# Side-chain substitutions in a nanobody against a pyrin domain-containing protein

Target, a pyrin domain-containing protein from Aldrovandia affinis: MPTVRDELVNTLDELVRDEPDDFTWHLSQREMFKQERHIPRGRVHGKSHRDIVDVMVEFYGKRQAVKITLFILGRMNKNQLVQDKGPILHNLLSQEEEPMA

Starting nanobody, numbered sequentially along the chain: QVQLQESGGGLVQAGGSLRLSCAASGRTFSSYNFGWFRQAPGKEREFVATIRRDGGRTYYTDSVKGRFTISRDNAKNTVYLQMNSLKPDDTAVYYCAAWQYRTIDGFLHFEYIYWGQGTQVTVSS

Folding the sequences together gives this model.
Amino acid sequence: MPTVRDELVNTLDELVRDEPDDFTWHLSQREMFKQERHIPRGRVHGKSHRDIVDVMVEFYGKRQAVKITLFILGRMNKNQLVQDKGPILHNLLSQEEEPMA
Amino acid sequence: QVQLQESGGGLVQAGGSLRLSCAASGRTFSSYNFGWFRQAPGKEREFVATIRRDGGRTYYTDSVKGRFTISRDNAKNTVYLQMNSLKPDDTAVYYCAAWQYRTIDGFLHFEYIYWGQGTQVTVSS
């Protein structure tokens, strides 16, 4: 069964052409998150999707990494991908963070 | 806040069919996306099918494409999963789920997934 990390990678693997660069650009923007903290571009620029996911999870934790990924995809007009992956990612989160009875 | 109750599970021979129902109560049914997930013995719960609000786009896991159909009836506040050509590998507890997206402070927020209690489907060879 895929982990949250695996499914985040699968989600980013749906991006084509210049979209992966657009994603990492959004990820590194201070204004995007309206906070003091953001991932420096040097940590994600030119990195594999697996490395980008590892950085996001290290920096934000799994739950925030999922939320930020879906947010950025929404800003990139990838709404179908958001709708398809959202419930899948959140189901995986619930099983890794707190098993449901 | 939505409450979900599944029904229609049971024992069926391989190649047979079942129709699962998910009755939804609480807040407005039409504002929710719905889906079916399943958990086989000893495995983690996996995605099966989703349907967007307003009878929108459906999405299926590869192993059920062409065999399962998700639908919704907003007048009856009910979501369905029609399962045809059932295989022993489809044996699982099937869960109905509901969720919404909202825009908060300029970004899309995925709300909590609400889960039903599950209904057992057993497919004998």

None of these binders has been made or tested, and every structure and binding effect is a computed prediction.

## Step 1: R53K + F107Y

R53K + F107Y seems not to matter for predicted binding. Position 53, in CDR2, stays off the target. In CDR3, F107 rests on target F71, and tyrosine extends that contact to G74 and R75. Meanwhile, binder R57 loses its hydrogen bond to target Q80, which may offset any gain. The starting design remains the reference.

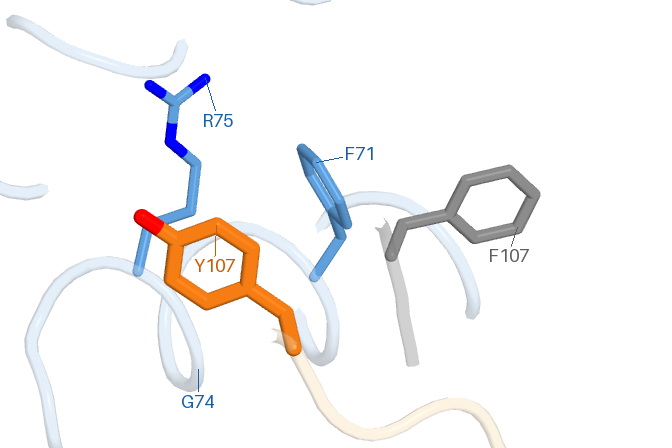
F107Y beside target F71, G74 and R75, with the old binder laid onto the new pose (old side chain gray, new orange, target residues blue). Each close-up shows one of several predicted models, with close polar atoms joined by dashes; the text counts only contacts that most of the models share.

## Step 2: R52H + I113M

With R52H + I113M, the modelled binder appears to bind the target more tightly. In CDR2, histidine keeps the arginine's contact with target Q83 but gives up its hydrogen bond to Q80, as does binder R57. In CDR3, I113 touches target P87 and H90, while methionine touches only P87. These losses do not explain the improvement. Both substitutions enter the reference.

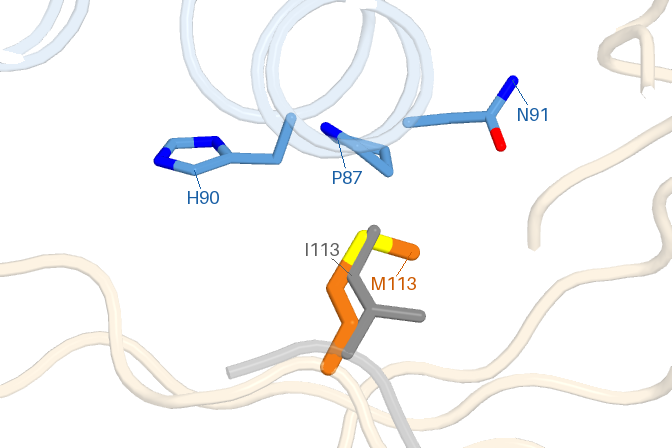
I113M near target P87, H90 and N91.

## Step 3: Y59Q + Y101K

Through Y59Q + Y101K, the binder's predicted affinity falls. Glutamine at CDR2 position 59 gains a hydrogen bond to the backbone of target D84 but loses the tyrosine's contact with I88. In CDR3, Y101 lies against target V82 and hydrogen-bonds to its backbone, whereas lysine only grazes N79, V82 and Q83. Flexible polar chains probably cover this surface less well than rings do. The reference stands.

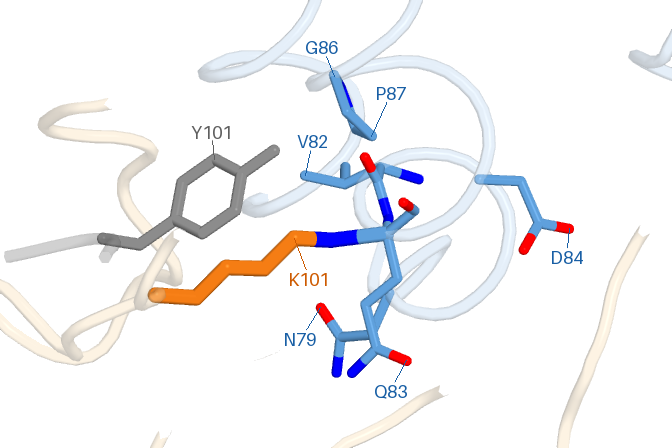
Y101K among target N79, V82, Q83, D84, G86 and P87.

## Step 4: Y101H + H109R

With Y101H + H109R, the computed association with the target seems to hold. H101 leans on target Q83, giving up both the contact and the hydrogen bond with V82, so that bond looks dispensable. In CDR3, H109 merely brushes target K67, and arginine brings a like charge close to it, with no evident net penalty. Neither substitution is kept.

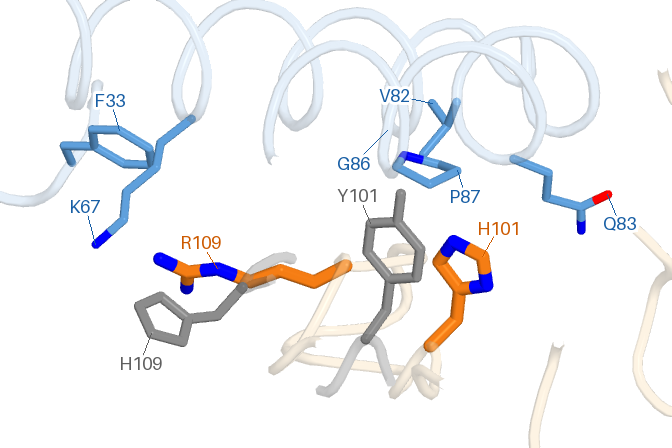
Y101H + H109R with target K67, V82, Q83, G86 and P87.

## Step 5: F107I + F110K

Basically, F107I + F110K pushes predicted binding sharply downward. In the reference, F107 touches target M32, and F110, also in CDR3, covers target G86, P87 and H90. The variant cannot be placed reliably on the target, so its contacts are unknown. Burying a charged lysine against glycine and proline is a plausible cost, though isoleucine may contribute. Both are discarded.

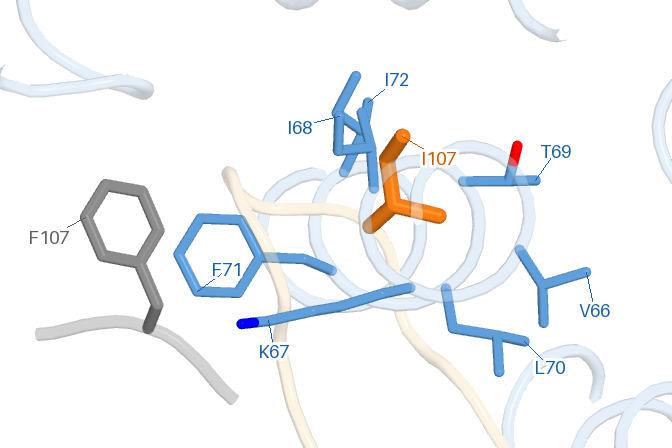
F107I near target K67, L70 and F71, with the variant laid onto the earlier design's pose.

## Step 6: Y59V + F110Q

Y59V + F110Q seems to hurt predicted binding. The short valine loses target I88 and scarcely reaches D84. Q110 still covers target G86, P87 and H90, and adds a hydrogen bond to H90. That bond evidently fails to repay the lost coverage at 59, the greater polarity at 110, or both. The reference is unchanged.

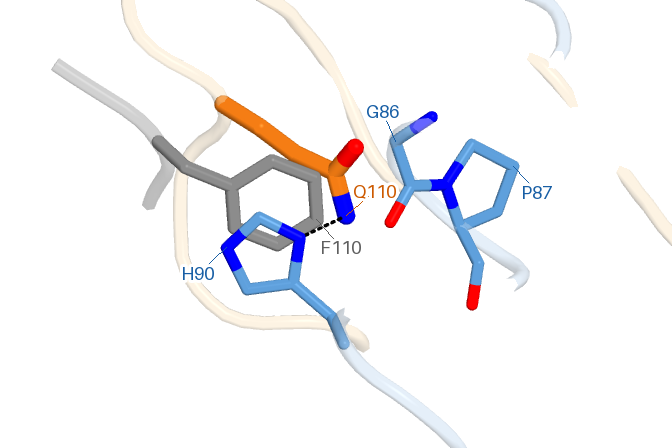
F110Q against target G86, P87 and H90.

## Step 7: H52K + H109Y

With H52K + H109Y, the modelled binder appears to bind much less tightly. K52 keeps the contact with target Q83 and adds a hydrogen bond to it, while Y109 loses the histidine's faint touch on target K67. The contacts give little reason for so large a drop, although a long cation may suit position 52 poorly. Both histidines stay.

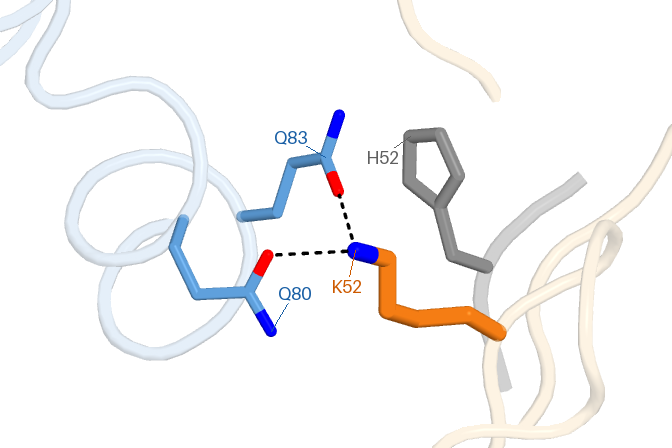
H52K beside target Q80 and Q83.

## Step 8: H52R + D105Q + F110T

Through H52R + D105Q + F110T, predicted affinity falls steeply. R52, like the lysine before it, hydrogen-bonds to target Q83, and CDR3 position 105 stays clear of the target. T110 retains target H90 but uncovers G86 and P87. Binder L108 also takes over from Y101 on target V82. The exposed patch is a likely cost, though reversing the substitution at 52 may matter too. The variant is dropped.

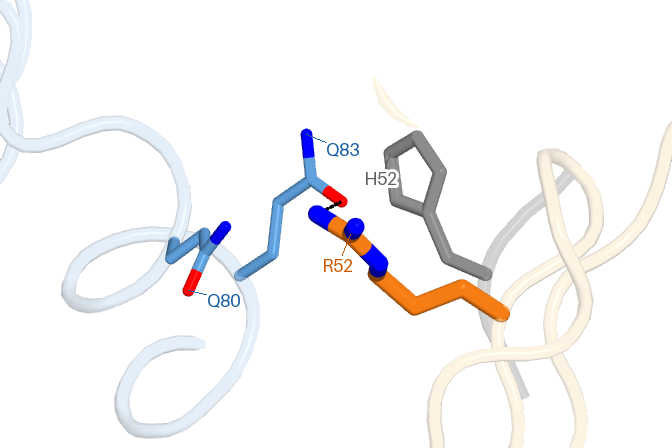
H52R beside target Q80 and Q83.

## Step 9: R57F + F107Y

With R57F + F107Y, the computed association seems to deteriorate. R57, in CDR2, lies along target Q80 and forms a salt bridge with D84. Phenylalanine cannot pair with that charge and hardly meets Q80. Y107 moves from target M32 to F71 and R75, hydrogen-bonding to the latter. Since F107Y was part of a neutral pair in step 1, the lost salt bridge is the likelier cause. Neither is retained.

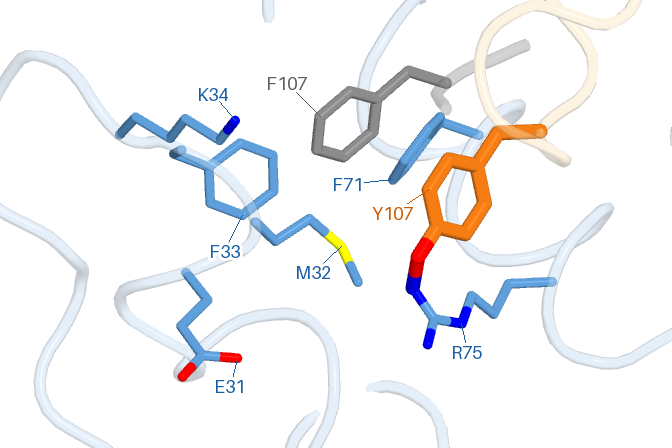
F107Y with target M32, F71 and R75.

## Step 10: R57F + Y59F + L108E

Basically, R57F + Y59F + L108E drives predicted binding far downward. The salt bridge to target D84 disappears again, while F59 preserves the tyrosine's contacts with target D84 and I88. In CDR3, L108 rests on target F71, but glutamate finds no lasting partner. Losing an ion pair and a hydrophobic contact together could explain the large drop. The reference stands.

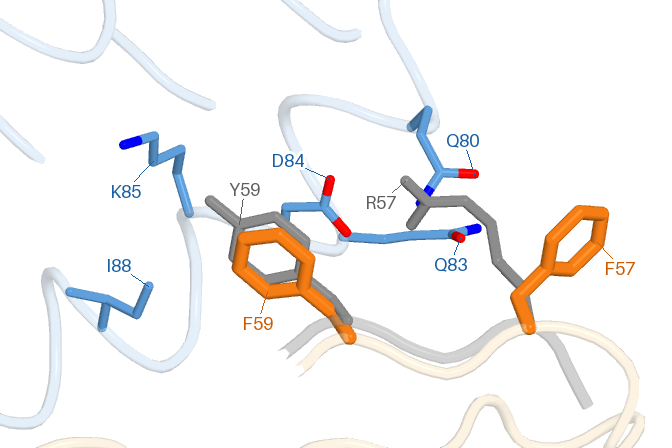
Y59F + R57F near target Q80, D84, K85 and I88.

## Step 11: W99I + F110I

W99I + F110I seems to make no real difference to predicted binding. In CDR3, I99 meets target P87 as tryptophan does, and I110 keeps target G86, P87 and H90. Elsewhere, binder Y101 lets go of target V82, while binder E44 and L108 pick up target Q95 and Q83, respectively. The patch around P87 apparently accepts aliphatic side chains as well as aromatic ones. The pair is not carried forward.

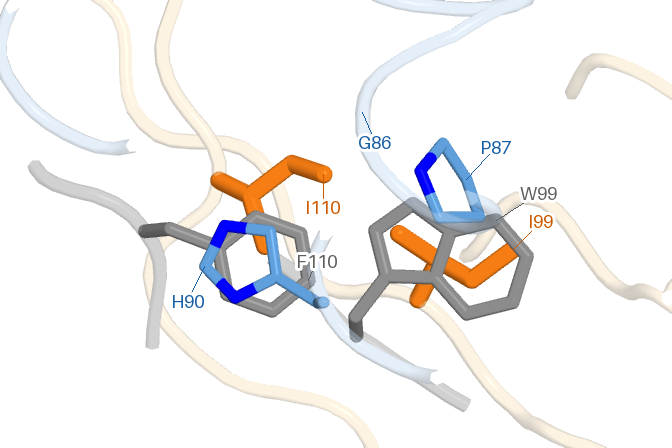
F110I + W99I over target G86, P87 and H90.

## Step 12: T50W + H109E

With T50W + H109E, the modelled binder appears to bind far less tightly. T50, in CDR2, only skims target P87. Tryptophan reaches target Q83 and D84, but binder Y59 loses its hold on D84 and I88, suggesting that the bulky ring crowds it out. E109 remains marginal to target K67 despite its opposite charge. Both substitutions are set aside.

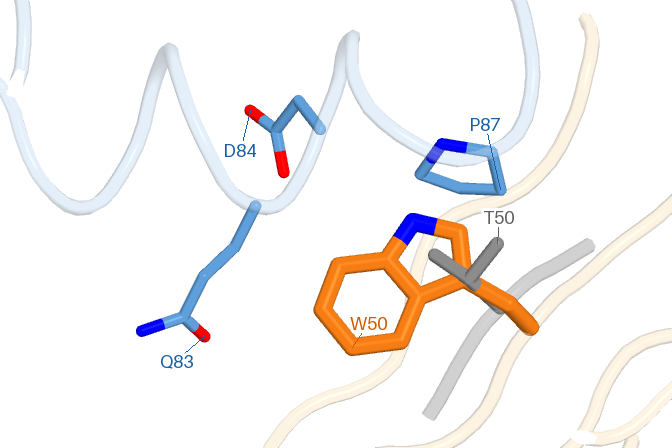
T50W next to target Q83, D84 and P87.

## Step 13: Y59F + F110A

Through Y59F + F110A, predicted affinity falls a long way. F59 keeps target D84 but this time misses I88. A110 touches only target H90, leaving G86 and P87 as threonine did. A methyl group is probably too small to cover this patch, though the missing hydroxyl at 59 may add to the cost. The reference is unchanged.

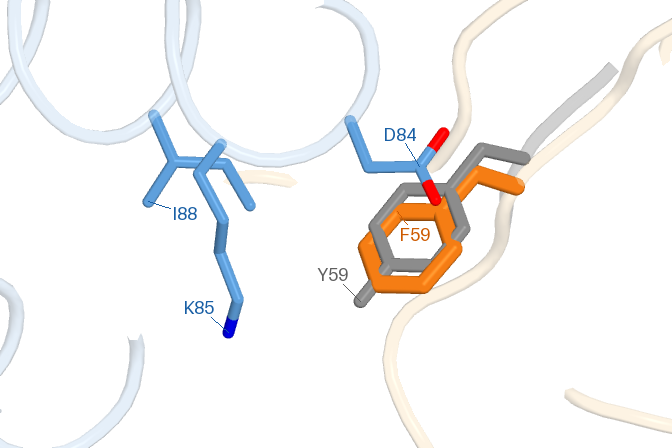
Y59F beside target D84, K85 and I88.

## Step 14: G106N + F107S

With G106N + F107S, the computed association seems to hold. CDR3 position 106 trades a glancing contact with target F71 for equally light ones with G74 and R75. S107 leaves target M32, settles against F71, G74 and R75, and hydrogen-bonds to the F71 backbone. Binder L108 gains target V82. The loop seems able to adjust without a ring at 107, but neither substitution is adopted.

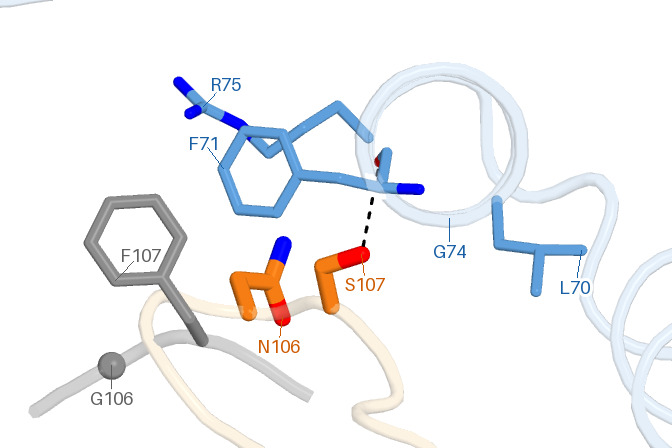
F107S + G106N near target F71, G74 and R75, with the old binder laid onto the new pose.

## Step 15: F110L + Y112K

Basically, F110L + Y112K pushes predicted binding upward. Leucine covers target G86, P87 and H90 just as phenylalanine does, and binder L108 gains target V82. CDR3 position 112 has no persistent target contact with either residue. Leucine may fit the patch more comfortably, or K112 may influence the loop indirectly. Both join the reference.

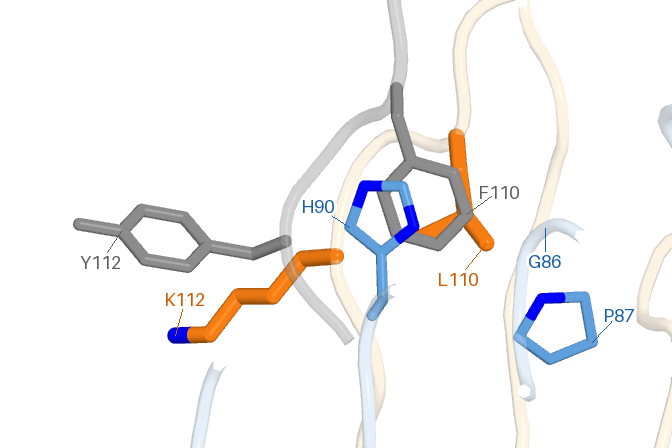
F110L + Y112K, shown with target G86, P87 and H90.

## Step 16: F107E + L108F + L110T

F107E + L108F + L110T seems to hurt predicted binding. In the reference, F107 lies on target F71 and R75, and L108 on target N79 and V82. Their replacements merely brush F71. T110 again holds only target H90, and binder Y101 loses target Q83 and its hydrogen bond to the V82 backbone. CDR3 seems to loosen broadly, so no single substitution can be blamed. None is kept.

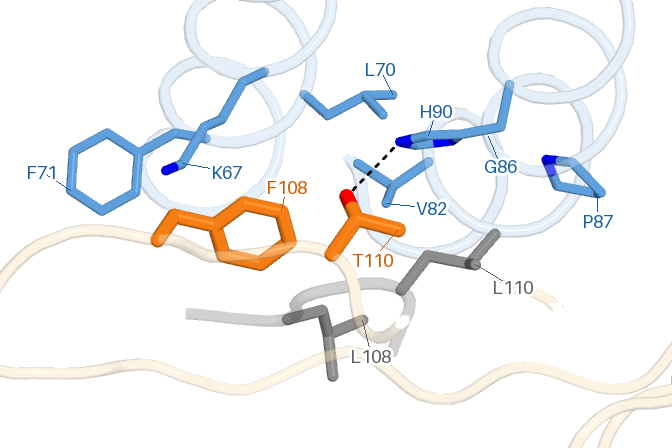
L110T + L108F with target F71, V82, G86, P87 and H90.

## Step 17: T50S + T58A + Y101W

With T50S + T58A + Y101W, the modelled binder appears to bind more tightly. S50 loses the threonine's slight touch on target P87, and CDR2 position 58 stays off the target. W101 gives up the hydrogen bond to target V82 but spreads across V82, Q83 and G86. Binder Y59 gains a hydrogen bond to target K85, binder L108 gains target Q83, and framework F37 loses target P87. The broader ring plausibly helps, although its effect is not isolated. All three are kept.

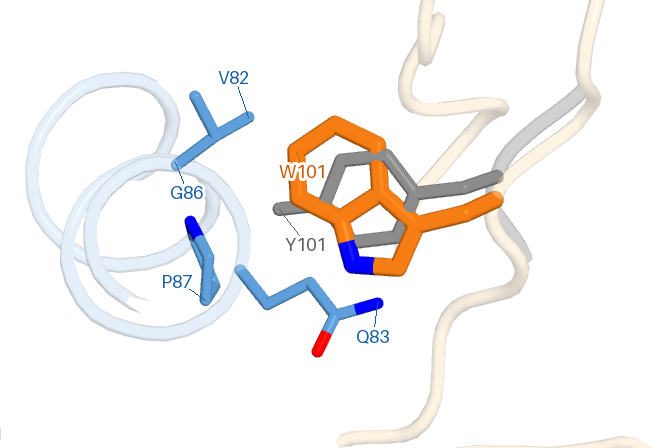
Y101W against target V82, Q83, G86 and P87.

## What this target wants from a binder

The best design carries T50S + R52H + T58A + Y101W + F110L + Y112K + I113M. It has a confidently modelled interface and is predicted to bind far better than the starting nanobody.

Final sequence: QVQLQESGGGLVQAGGSLRLSCAASGRTFSSYNFGWFRQAPGKEREFVASIHRDGGRAYYTDSVKGRFTISRDNAKNTVYLQMNSLKPDDTAVYYCAAWQWRTIDGFLHLEKMYWGQGTQVTVSS

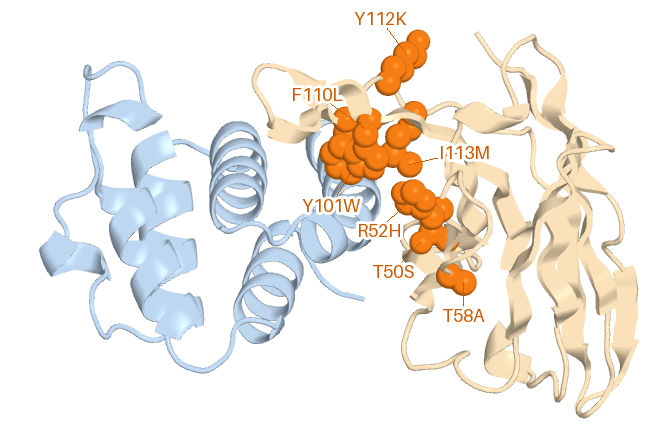
The final complex, with the target pale blue, the binder pale orange and side chains that differ from the start as orange spheres.

Because substitutions always came in groups, preferences at single positions are inferences. The predictions favor nonpolar cover for the helical surface around target G86, P87 and H90, supplied by binder W99, L110 and M113. Position 110 does best with a sizeable hydrophobe such as leucine, isoleucine or phenylalanine. Nearby, a broad ring at 101 and leucine at 108 suit target V82 and Q83. Position 107, facing target F71, is more tolerant.

In CDR2, the predictions favor histidine at 52 against target Q83, arginine at 57 to pair with D84, and tyrosine at 59 to span D84, K85 and I88. The unvaried framework completes the interface, with F47 on target I88, F37 and W115 on N91, and R45 hydrogen-bonding to N91 and Q95.

The predictions argue against small or polar residues at 110, bulk at 50, long cations at 52, and replacing R57, Y59 or L108. Above all, they disfavor trading close nonpolar coverage for an extra hydrogen bond.